The binder covers a surface of helices and adjoining loops, where alanines and glycines leave the backbone within reach among larger tyrosines and glutamines. This surface belongs to a ferric siderophore reductase C-terminal domain-containing protein from Streptosporangiaceae. Nothing here is measured in a lab: the structures and the effect of every edit are computed.

Target: MPVSPRVRELAAMGGYFAVEVGSLGDGWRPVDELIQDADLIASQVVHVAEQLGTKERRVAASILFQGLAARFLSPPVGLLVLHGVAGGFDPSRVHWRPVPHGPLPLRLEEWPLMPVRGDGAGLLYQAVVAGFLKPLAATVGRGVSIAPAILWGNAASALAGSVRALAQYQPQRTEAALTLGRELLAIGVLRGQGTFAARPFFVRRNCCLYYRVPGGGMCGDCVLRYRPARGRNE

Starting nanobody: QVQLQESGGGLVQAGGSLRLSCAASGSILSNNTVGWYRQAPGKEREFVAAISSDGITLYADSVKGRFTISRDNAKNTVYLQMNSLKPEDTAVYYCAVDKPYRPFGPYWGQGTQVTVSS

In silico complex, binder last:
């Protein structure tokens, strides 16, 4: 199936940016069925816990949420920064399919991208944070006792990861990526969740719980980097 | 556990060529975007080149036209052909592949040293 050159270019920046465009065959389901299904999300939390070697469902839920936030934020952020386009990215149109390896596959039958004039951050906030992440956070919260601030800090870290990738792969777009990132961090539940800086690149207000994973280290955005971490820096 | 292994580094005169290889266990390379990065002493790790699962390539401006990334699915390997090497290309070269649920960075290889003498 043919893929738009702009969409195929995103895939070269990594699996979190890749979105397929083409007919929806067997096995593709709308993302809204994933993010609103408490039983499915609970089973994904268990699966992540097993892969991480932890019994703490709260830790697994935190990591699952950040991974999905990165997956849903990266494609529209990338298109806006690289090409100034947006649209058509919502949970009823975006489909997913399970795979044994790699980031969650995403597919759209059509991707009606339109030039953006004006408030690109507001458009992305409504499309991704309001459309995907708030319903997902509600579903996660029904199955696991986890502070909402941890989840929104994870979304901020996911956004920072998308900005970092753009700065790495497309250095001429670094200023545009940082501007978009800062604007998004001024909206709604993302407000006050973290700060871009020269060093470190991004610091968040709340812990992502990754340091509790066996064999894990502090994430690059971790608030704990500014004080001694007992289990990881000994 | 995913392990990536780079090979093909070494010492070469300016203007020369080297071909780096990245291999991994399983199918992780064939289904994912694979990137090459490099780190010179005292500098931050920087992007060099990437290839998507569909074969779309991306290059840093500093290497465009001199380096070629490719994949060979039959050998489950990704290559970086480096031509017209300059002393500025001296670095440890790493290959990388994204993690499934960890957006904090990719899986990294151990690295292979490339040294370009004048």
């Amino acid at each position: 199936m043919p893929v738009s050159p702009r969409v195929r270019e995103l895939a070269a920046m990594g699996g979190y940016f890749a979105v397929e465009v083409g007919s929806l065959g067997d096995g593709w389901r709308p993302v809204d069925e994933l993010i609103q299904d408490a039983d499915l999300i609970a089973s994904q939390v268990v699966h992540v816990a097993e892969q991480l070697g932890t019994k703490e469902r709260r830790v697994a839920a935190s990591i699952l949420f950040q991974g999905l936030a990165a997956r849903f934020l990266s494609p529209p952020v990338g298109l806006l920064v690289l090409h100034g386009v947006a649209g058509g990215f919502d949970p009823s149109r975006v489909h997913w399919r399970p795979v044994p390896h790699g980031p969650l596959p995403l597919r759209l039958e059509e991707w009606p991208l339109m030039p953006v004039r004006g408030d690109g951050a507001g458009l992305l906030y409504q499309a991704v944070v309001a459309g995907f992440l708030k319903p997902l956070a509600a579903t996660v919260g029904r199955g696991v006792s986890i502070a909402p601030a941890i989840l929104w800090g994870n979304a901020a870290s996911a956004l920072a990861g998308s900005v970092r990738a753009l700065a790495q792969y497309q250095p001429q777009r670094t200023e545009a990526a940082l501007t978009l990132g800062r604007e998004l961090l001024a909206i709604g539940v993302l407000r006050g969740q973290g700060t871009f800086a020269a060093r470190p690149f991004f610091v968040r207000r709340n812990c992502c719980l990754y340091y509790r994973v066996p064999g894990g280290g502090m994430c690059g955005d971790c608030v704990l980097r500014y004080r001694p971490a007992r289990g990881r820096n000994e | 556990q995913v392990q990536l292994q780079e090979s093909g580094g070494g010492l070469v005169q300016a203007g020369g060529s080297l071909r780096l290889s990245c291999a991994a266990s399983g199918s992780i390379l064939s289904n994912n975007t694979v990137g090459w990065y490099r780190q010179a002493p005292g500098k931050e790790r920087e992007f060099v080149a990437a290839i998507s699962s569909d074969g779309i390539t991306l290059y840093a401006d500093s290497v465009k036209g001199r380096f070629t990334i490719s994949r060979d699915n039959a050998k489950n390997t990704v290559y970086l052909q480096m031509n017209s090497l300059k002393p500025e290309d001296t670095a440890v070269y790493y290959c990388a592949v994204d993690k499934p649920y960890r957006p904090f960075g990719p899986y990294w290889g151990q690295g292979t040293q490339v040294t370009v003498s004048s």

Residues are numbered sequentially along each chain, without an antibody numbering scheme. Every edit is in the binder, and each mutant is built on the running best, initially the starting nanobody.

## Mutant 1: Y101L

The binder's Y101, in the CDR3 loop, rests against target V48. Is Y101L predicted to improve on the running best?

No, it's a step backward. The model cannot place this mutant reliably, so no new contacts explain the loss. Leucine's shorter reach may be a handicap in this particular design.

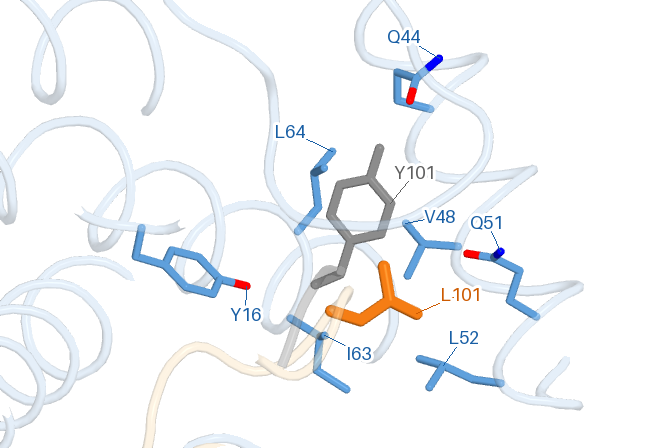
Y101L near target V48, Q51 and L52, with the old side chain gray, the new one orange and target residues blue. These views use one predicted model apiece and draw its polar contacts as dashes; a bond that most other predictions lack is treated as absent in the text.

## Mutant 2: D98H

D98, in CDR3, hydrogen-bonds to the backbone of target G15 and touches target Y16 and P103. Does D98H reduce the predicted hold?

Yes, greatly, and no dependable pose emerges. A compact carboxylate suits backbone NH groups, and histidine's larger, mostly neutral ring is probably a poor substitute.

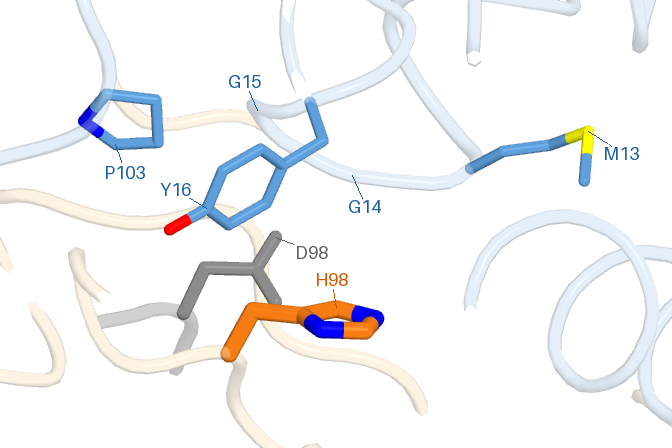
D98H beside target G14, G15, Y16 and P103.

## Mutant 3: S52D+R102S

S52, in CDR2, sits against target A11, while R102, in CDR3, lies on target Y210. Would S52D+R102S likely compromise the modelled hold?

Yes, severely. The binder's position becomes uncertain. A charge beside alanine could be costly, as could losing arginine's long contact with the tyrosine, but the two effects cannot be separated.

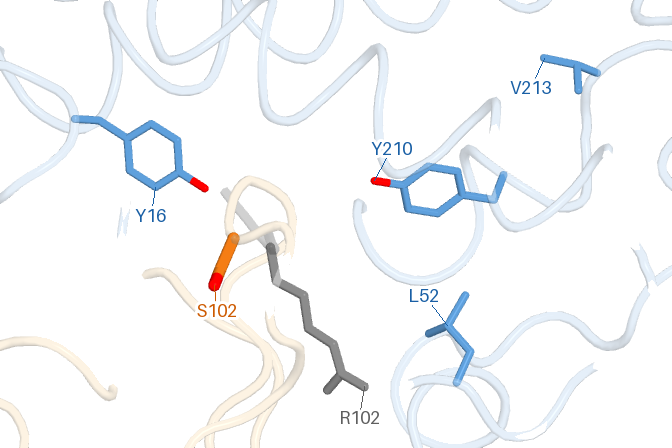
R102S with target Y16, L52, Y210 and V213.

## Mutant 4: K99R

K99, in CDR3, hydrogen-bonds through its backbone to target Y16. Is it true that K99R would leave predicted binding unaffected?

No, it rises, and this mutant becomes the running best. R99 makes the same backbone bond, so the contacts do not explain the gain. Arginine keeps the positive charge while offering more hydrogen-bond donors, which may help.

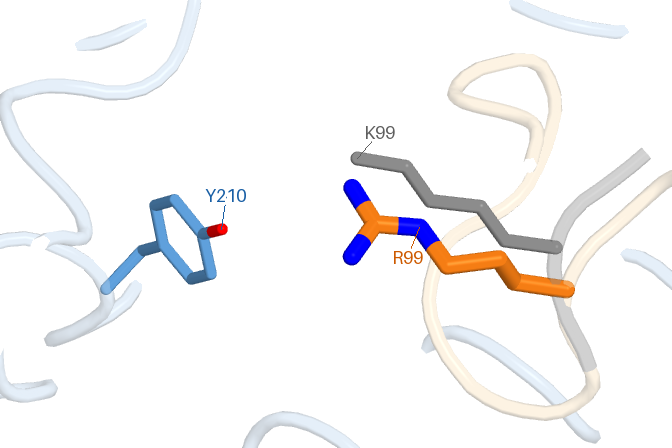
K99R near target Y210.

## Mutant 5: S52I+D98Y

Binder S52 touches target A11, and binder D98 meets target G15, Y16 and P103. Does S52I+D98Y reduce predicted binding?

Yes, sharply, leaving no trustworthy model of the complex. Both edits put bulk where a small polar side chain sat. Given D98H, losing the aspartate could be enough, so isoleucine's own effect stays unknown.

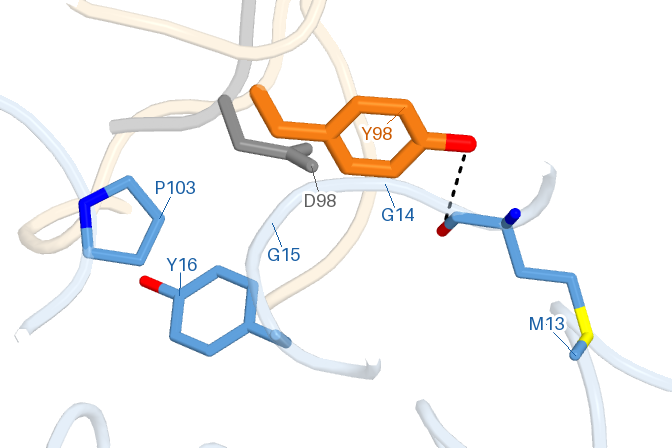
D98Y beside target M13, G15, Y16 and P103.

## Mutant 6: L58F

L58, in CDR2, nestles against target A12 and Y169. Is the nanobody predicted to bind worse after L58F?

Yes, far worse, and the model settles on no clear placement. Both side chains are hydrophobic, but a rigid ring may not fit leucine's space with the surrounding binder residues as they stand.

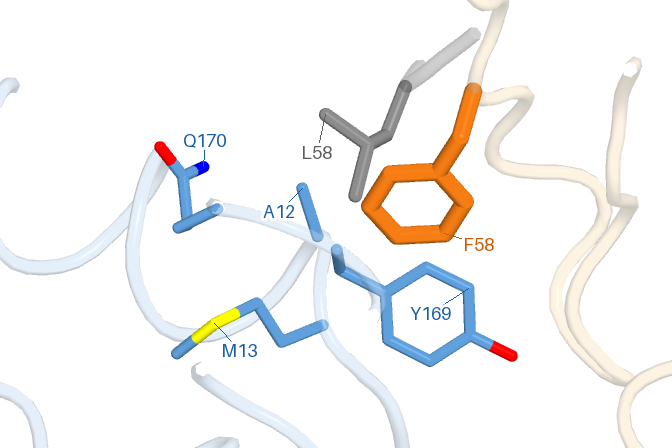
L58F near target A12, M13, Y169 and Q170.

## Mutant 7: D98T+F104L

Binder D98 bonds to the backbone of target G15. F104, also in CDR3, spreads across target Y16, F17, G161, S162 and A165. Is D98T+F104L a predicted improvement over the running best?

No, it's a long step backward, with no reliable pose to inspect. Threonine lacks aspartate's charge, and leucine offers less surface than phenylalanine to a patch of aromatic and small residues. Either could be responsible.

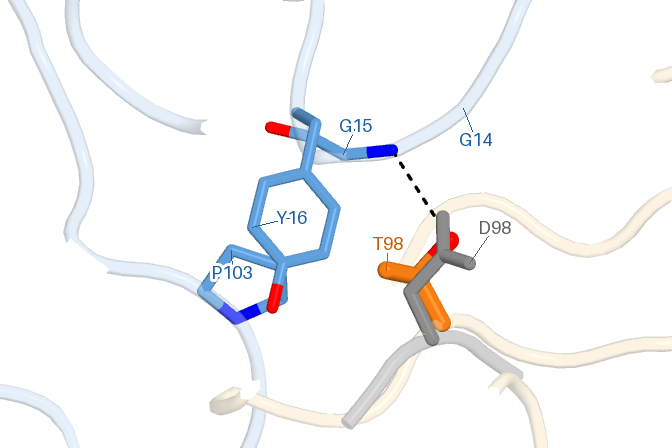
D98T beside target G14, G15, Y16 and P103.

## Mutant 8: L58W+Y101F

Binder L58 touches target A12 and Y169, and in the running best Y101 touches target V48 and Q51. Does L58W+Y101F loosen the computed hold?

Yes, by a wide margin, and the binding arrangement is unresolved. Tryptophan may be too bulky here, in keeping with L58F, though removing the tyrosine hydroxyl could also contribute.

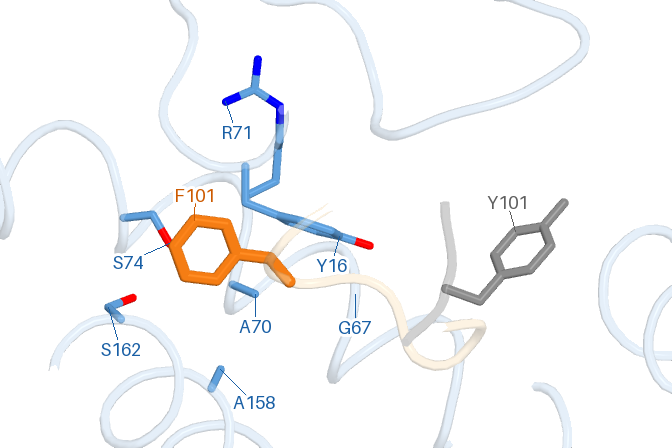
Y101F, with the mutant laid onto the earlier design's pose and target Y16, A70, R71 and S74 drawn.

## Mutant 9: D98N+F104V

Binder D98 contacts the target loop at G15 and Y16, and binder F104 covers the patch around target F17 and A165. Would D98N+F104V likely compromise the predicted hold?

Yes, badly. The model finds no convincing fit. Asparagine keeps aspartate's shape without its charge, hinting that the charge matters, but shrinking F104 to valine could equally explain the loss.

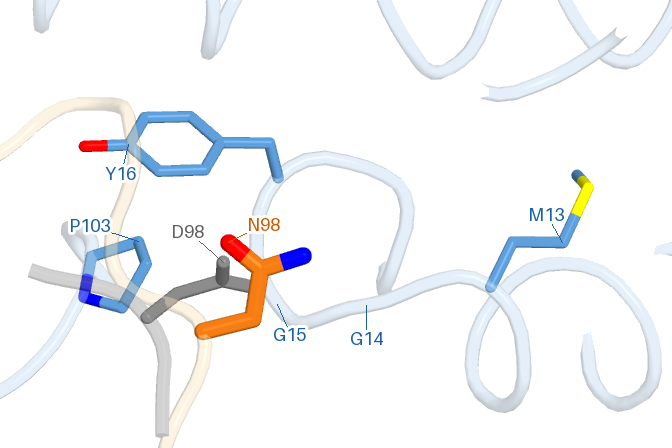
D98N beside target M13, G15, Y16 and P103.

## Mutant 10: T33R+L58F

T33, in CDR1, hydrogen-bonds to the backbone of target A11 and touches target A12 and G14. Binder L58 lies against target A12 and Y169. Would T33R+L58F leave predicted binding unaffected?

No, it rises, and both edits join K99R in the running best. The binder shifts: R33 bonds to the backbone of target A12 and touches G14, while F58 covers target A11 and A12.

In the binder's framework, F47 gains a backbone-to-backbone hydrogen bond with target Q168, and Y37 trades its bond to target Y169 for contact with Q168. Binder V2 and I28 leave target H101. Since L58F alone does so poorly, arginine may favor a pose in which the ring can lie against the alanines.

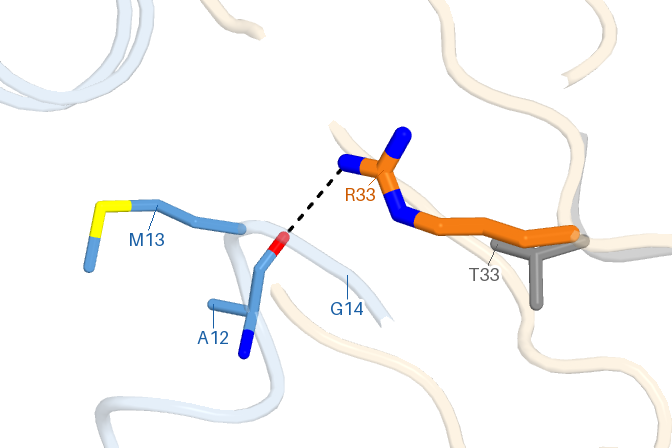
T33R near target A12, M13 and G14, with the old binder laid onto the new pose.

## Mutant 11: Y101L+R102V

Binder Y101 now touches target V48, Q51, L52 and I63. Binder R102 lies against target Y210 and C219 and bonds to the backbone of G216. Does Y101L+R102V reduce computed binding?

Yes, it does. L101 keeps only target Q51, and V102 just grazes target Y16. As the pose moves, binder F104 exchanges target G161 for Y210, and binder Y37 loses target Q168. Valine's short, nonpolar side chain cannot replace arginine's reach or bonding, a plausible cause, though both positions lose contacts.

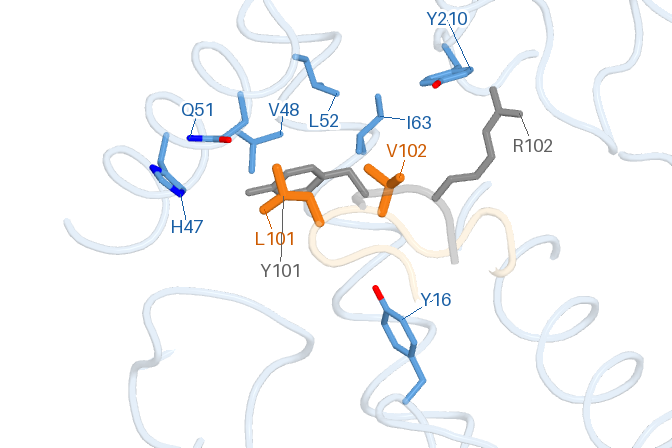
Y101L and R102V with target Y16, V48, Q51, L52 and Y210.

## Mutant 12: R99K+P103G

Binder R99 only brushes target Y210 and G216, while the binder's P103, in CDR3, fits against target Y16, Q66, G67 and A70. Is predicted binding worse after R99K+P103G?

Yes, much worse, and the pose is left in doubt. Glycine removes proline's contact surface and frees the backbone, which may unsettle the loop. R99K also undoes an earlier gain, so the blame may be shared.

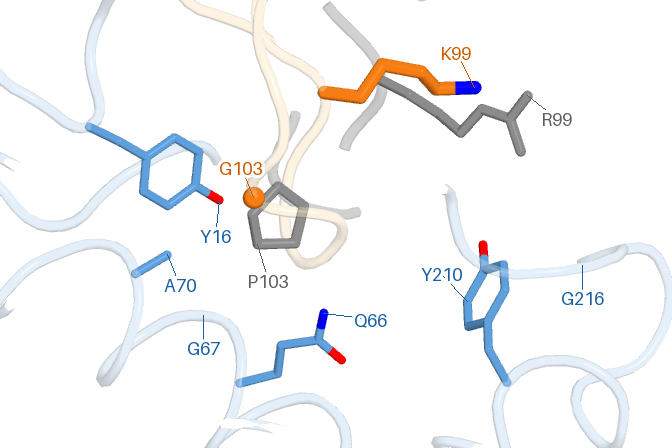
P103G and R99K with target Y16, Q66, A70 and Y210.

## Mutant 13: Y101L+P106K

Binder Y101 contacts target V48, Q51, L52 and I63, whereas P106, in CDR3, has no lasting contact with the target. Is Y101L+P106K predicted to improve on the running best?

Yes, substantially, and both edits are carried forward. L101 touches only target Q51 and L52, K106 makes no lasting contact, and binder R102 loses target C219. These contacts do not account for the gain. Replacing proline might let CDR3 settle differently, but neither edit is tested alone in this design.

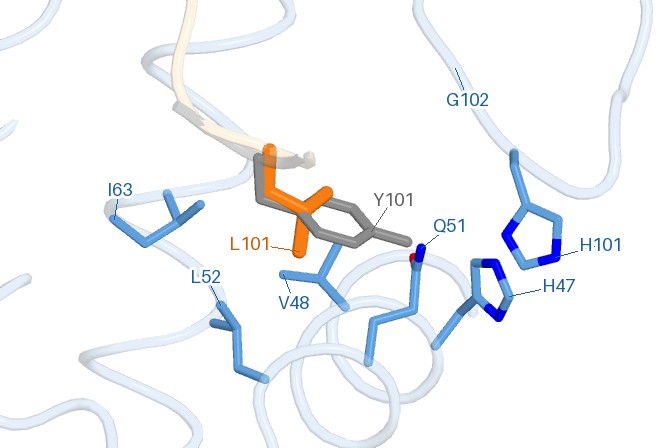
Y101L near target V48, Q51, L52 and I63.

## Mutant 14: F58L

Binder F58 covers target A11 and A12. Does F58L, which restores the starting residue, weaken the predicted hold?

Yes, markedly. L58 touches target A12, M13 and Y169, and the binder moves. Its R33 gains packing and a backbone bond with target M13, and its I56 reaches target A12, but its F47 loses the backbone bond to target Q168. The ring probably supports the pose that allows this bond. The better residue at 58 thus seems to depend on the rest of the binder, perhaps especially on R33.

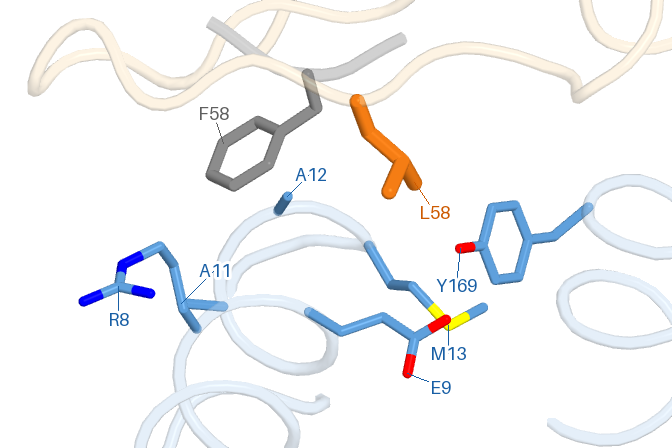
F58L near target A11, A12, M13 and Y169.

## Mutant 15: F58Y+R102Y

Binder F58 rests on target A11 and A12, and binder R102 now bonds to target Q66 while lying against Y210. Would F58Y+R102Y likely compromise the modelled hold?

Yes, heavily, and no credible pose remains. An added hydroxyl may sit poorly by the alanines, and tyrosine at 102 lacks arginine's charge and flexibility. Neither effect is isolated.

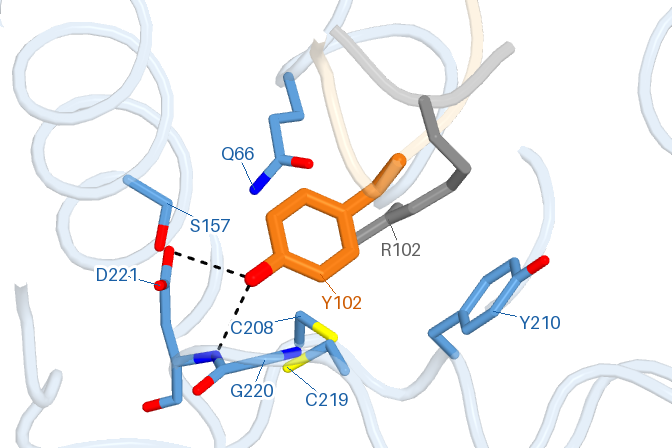
R102Y with target Q66, C208, Y210 and C219.

## What this target wants

The overall best is mutant 13, carrying T33R+L58F+K99R+Y101L+P106K. It is predicted to bind far better than the starting nanobody, with a confidently modelled interface.

Final sequence: QVQLQESGGGLVQAGGSLRLSCAASGSILSNNRVGWYRQAPGKEREFVAAISSDGITFYADSVKGRFTISRDNAKNTVYLQMNSLKPEDTAVYYCAVDRPLRPFGKYWGQGTQVTVSS

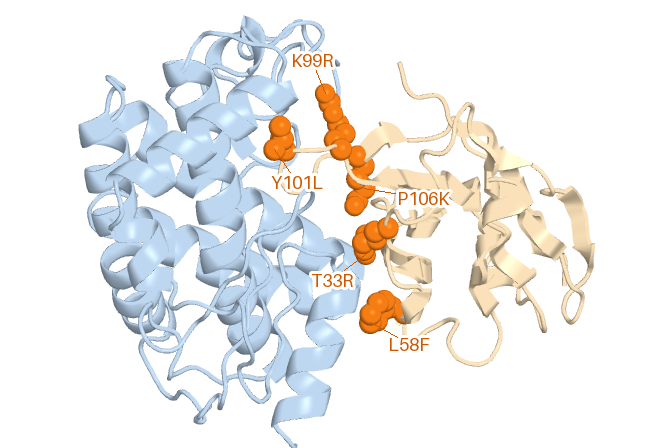
The whole final complex, with the target pale blue, the binder pale orange and side chains that differ from the start as orange spheres.

The predictions favor a CDR3 that combines hydrophobic packing with long hydrogen-bond donors. Binder F104 lays a broad ring across target Y16, F17, G161, S162 and A165, while binder P103 fits against target Y16, Q66 and A70. Arginine suits both 99, where it finally bonds to target Y210, and 102, where it bonds to target Q66 and lies against Y210. Leucine at 101, beside target Q51 and L52, is favored only in the design that also carries K106.

Around target A11 and A12, the predictions favor R33 and F58 together, one reaching the backbone and the other covering the small side chains. The framework contributes too, with binder F47 meeting target Q168 and Y169, and binder E46 touching target P171.

They argue against replacing binder D98, although its contacts belong to the earlier pose. Mutants that alter binder S52, R102, P103 or F104, or put tryptophan or tyrosine at 58, also fare poorly, but each carries a second edit, so those warnings are less certain.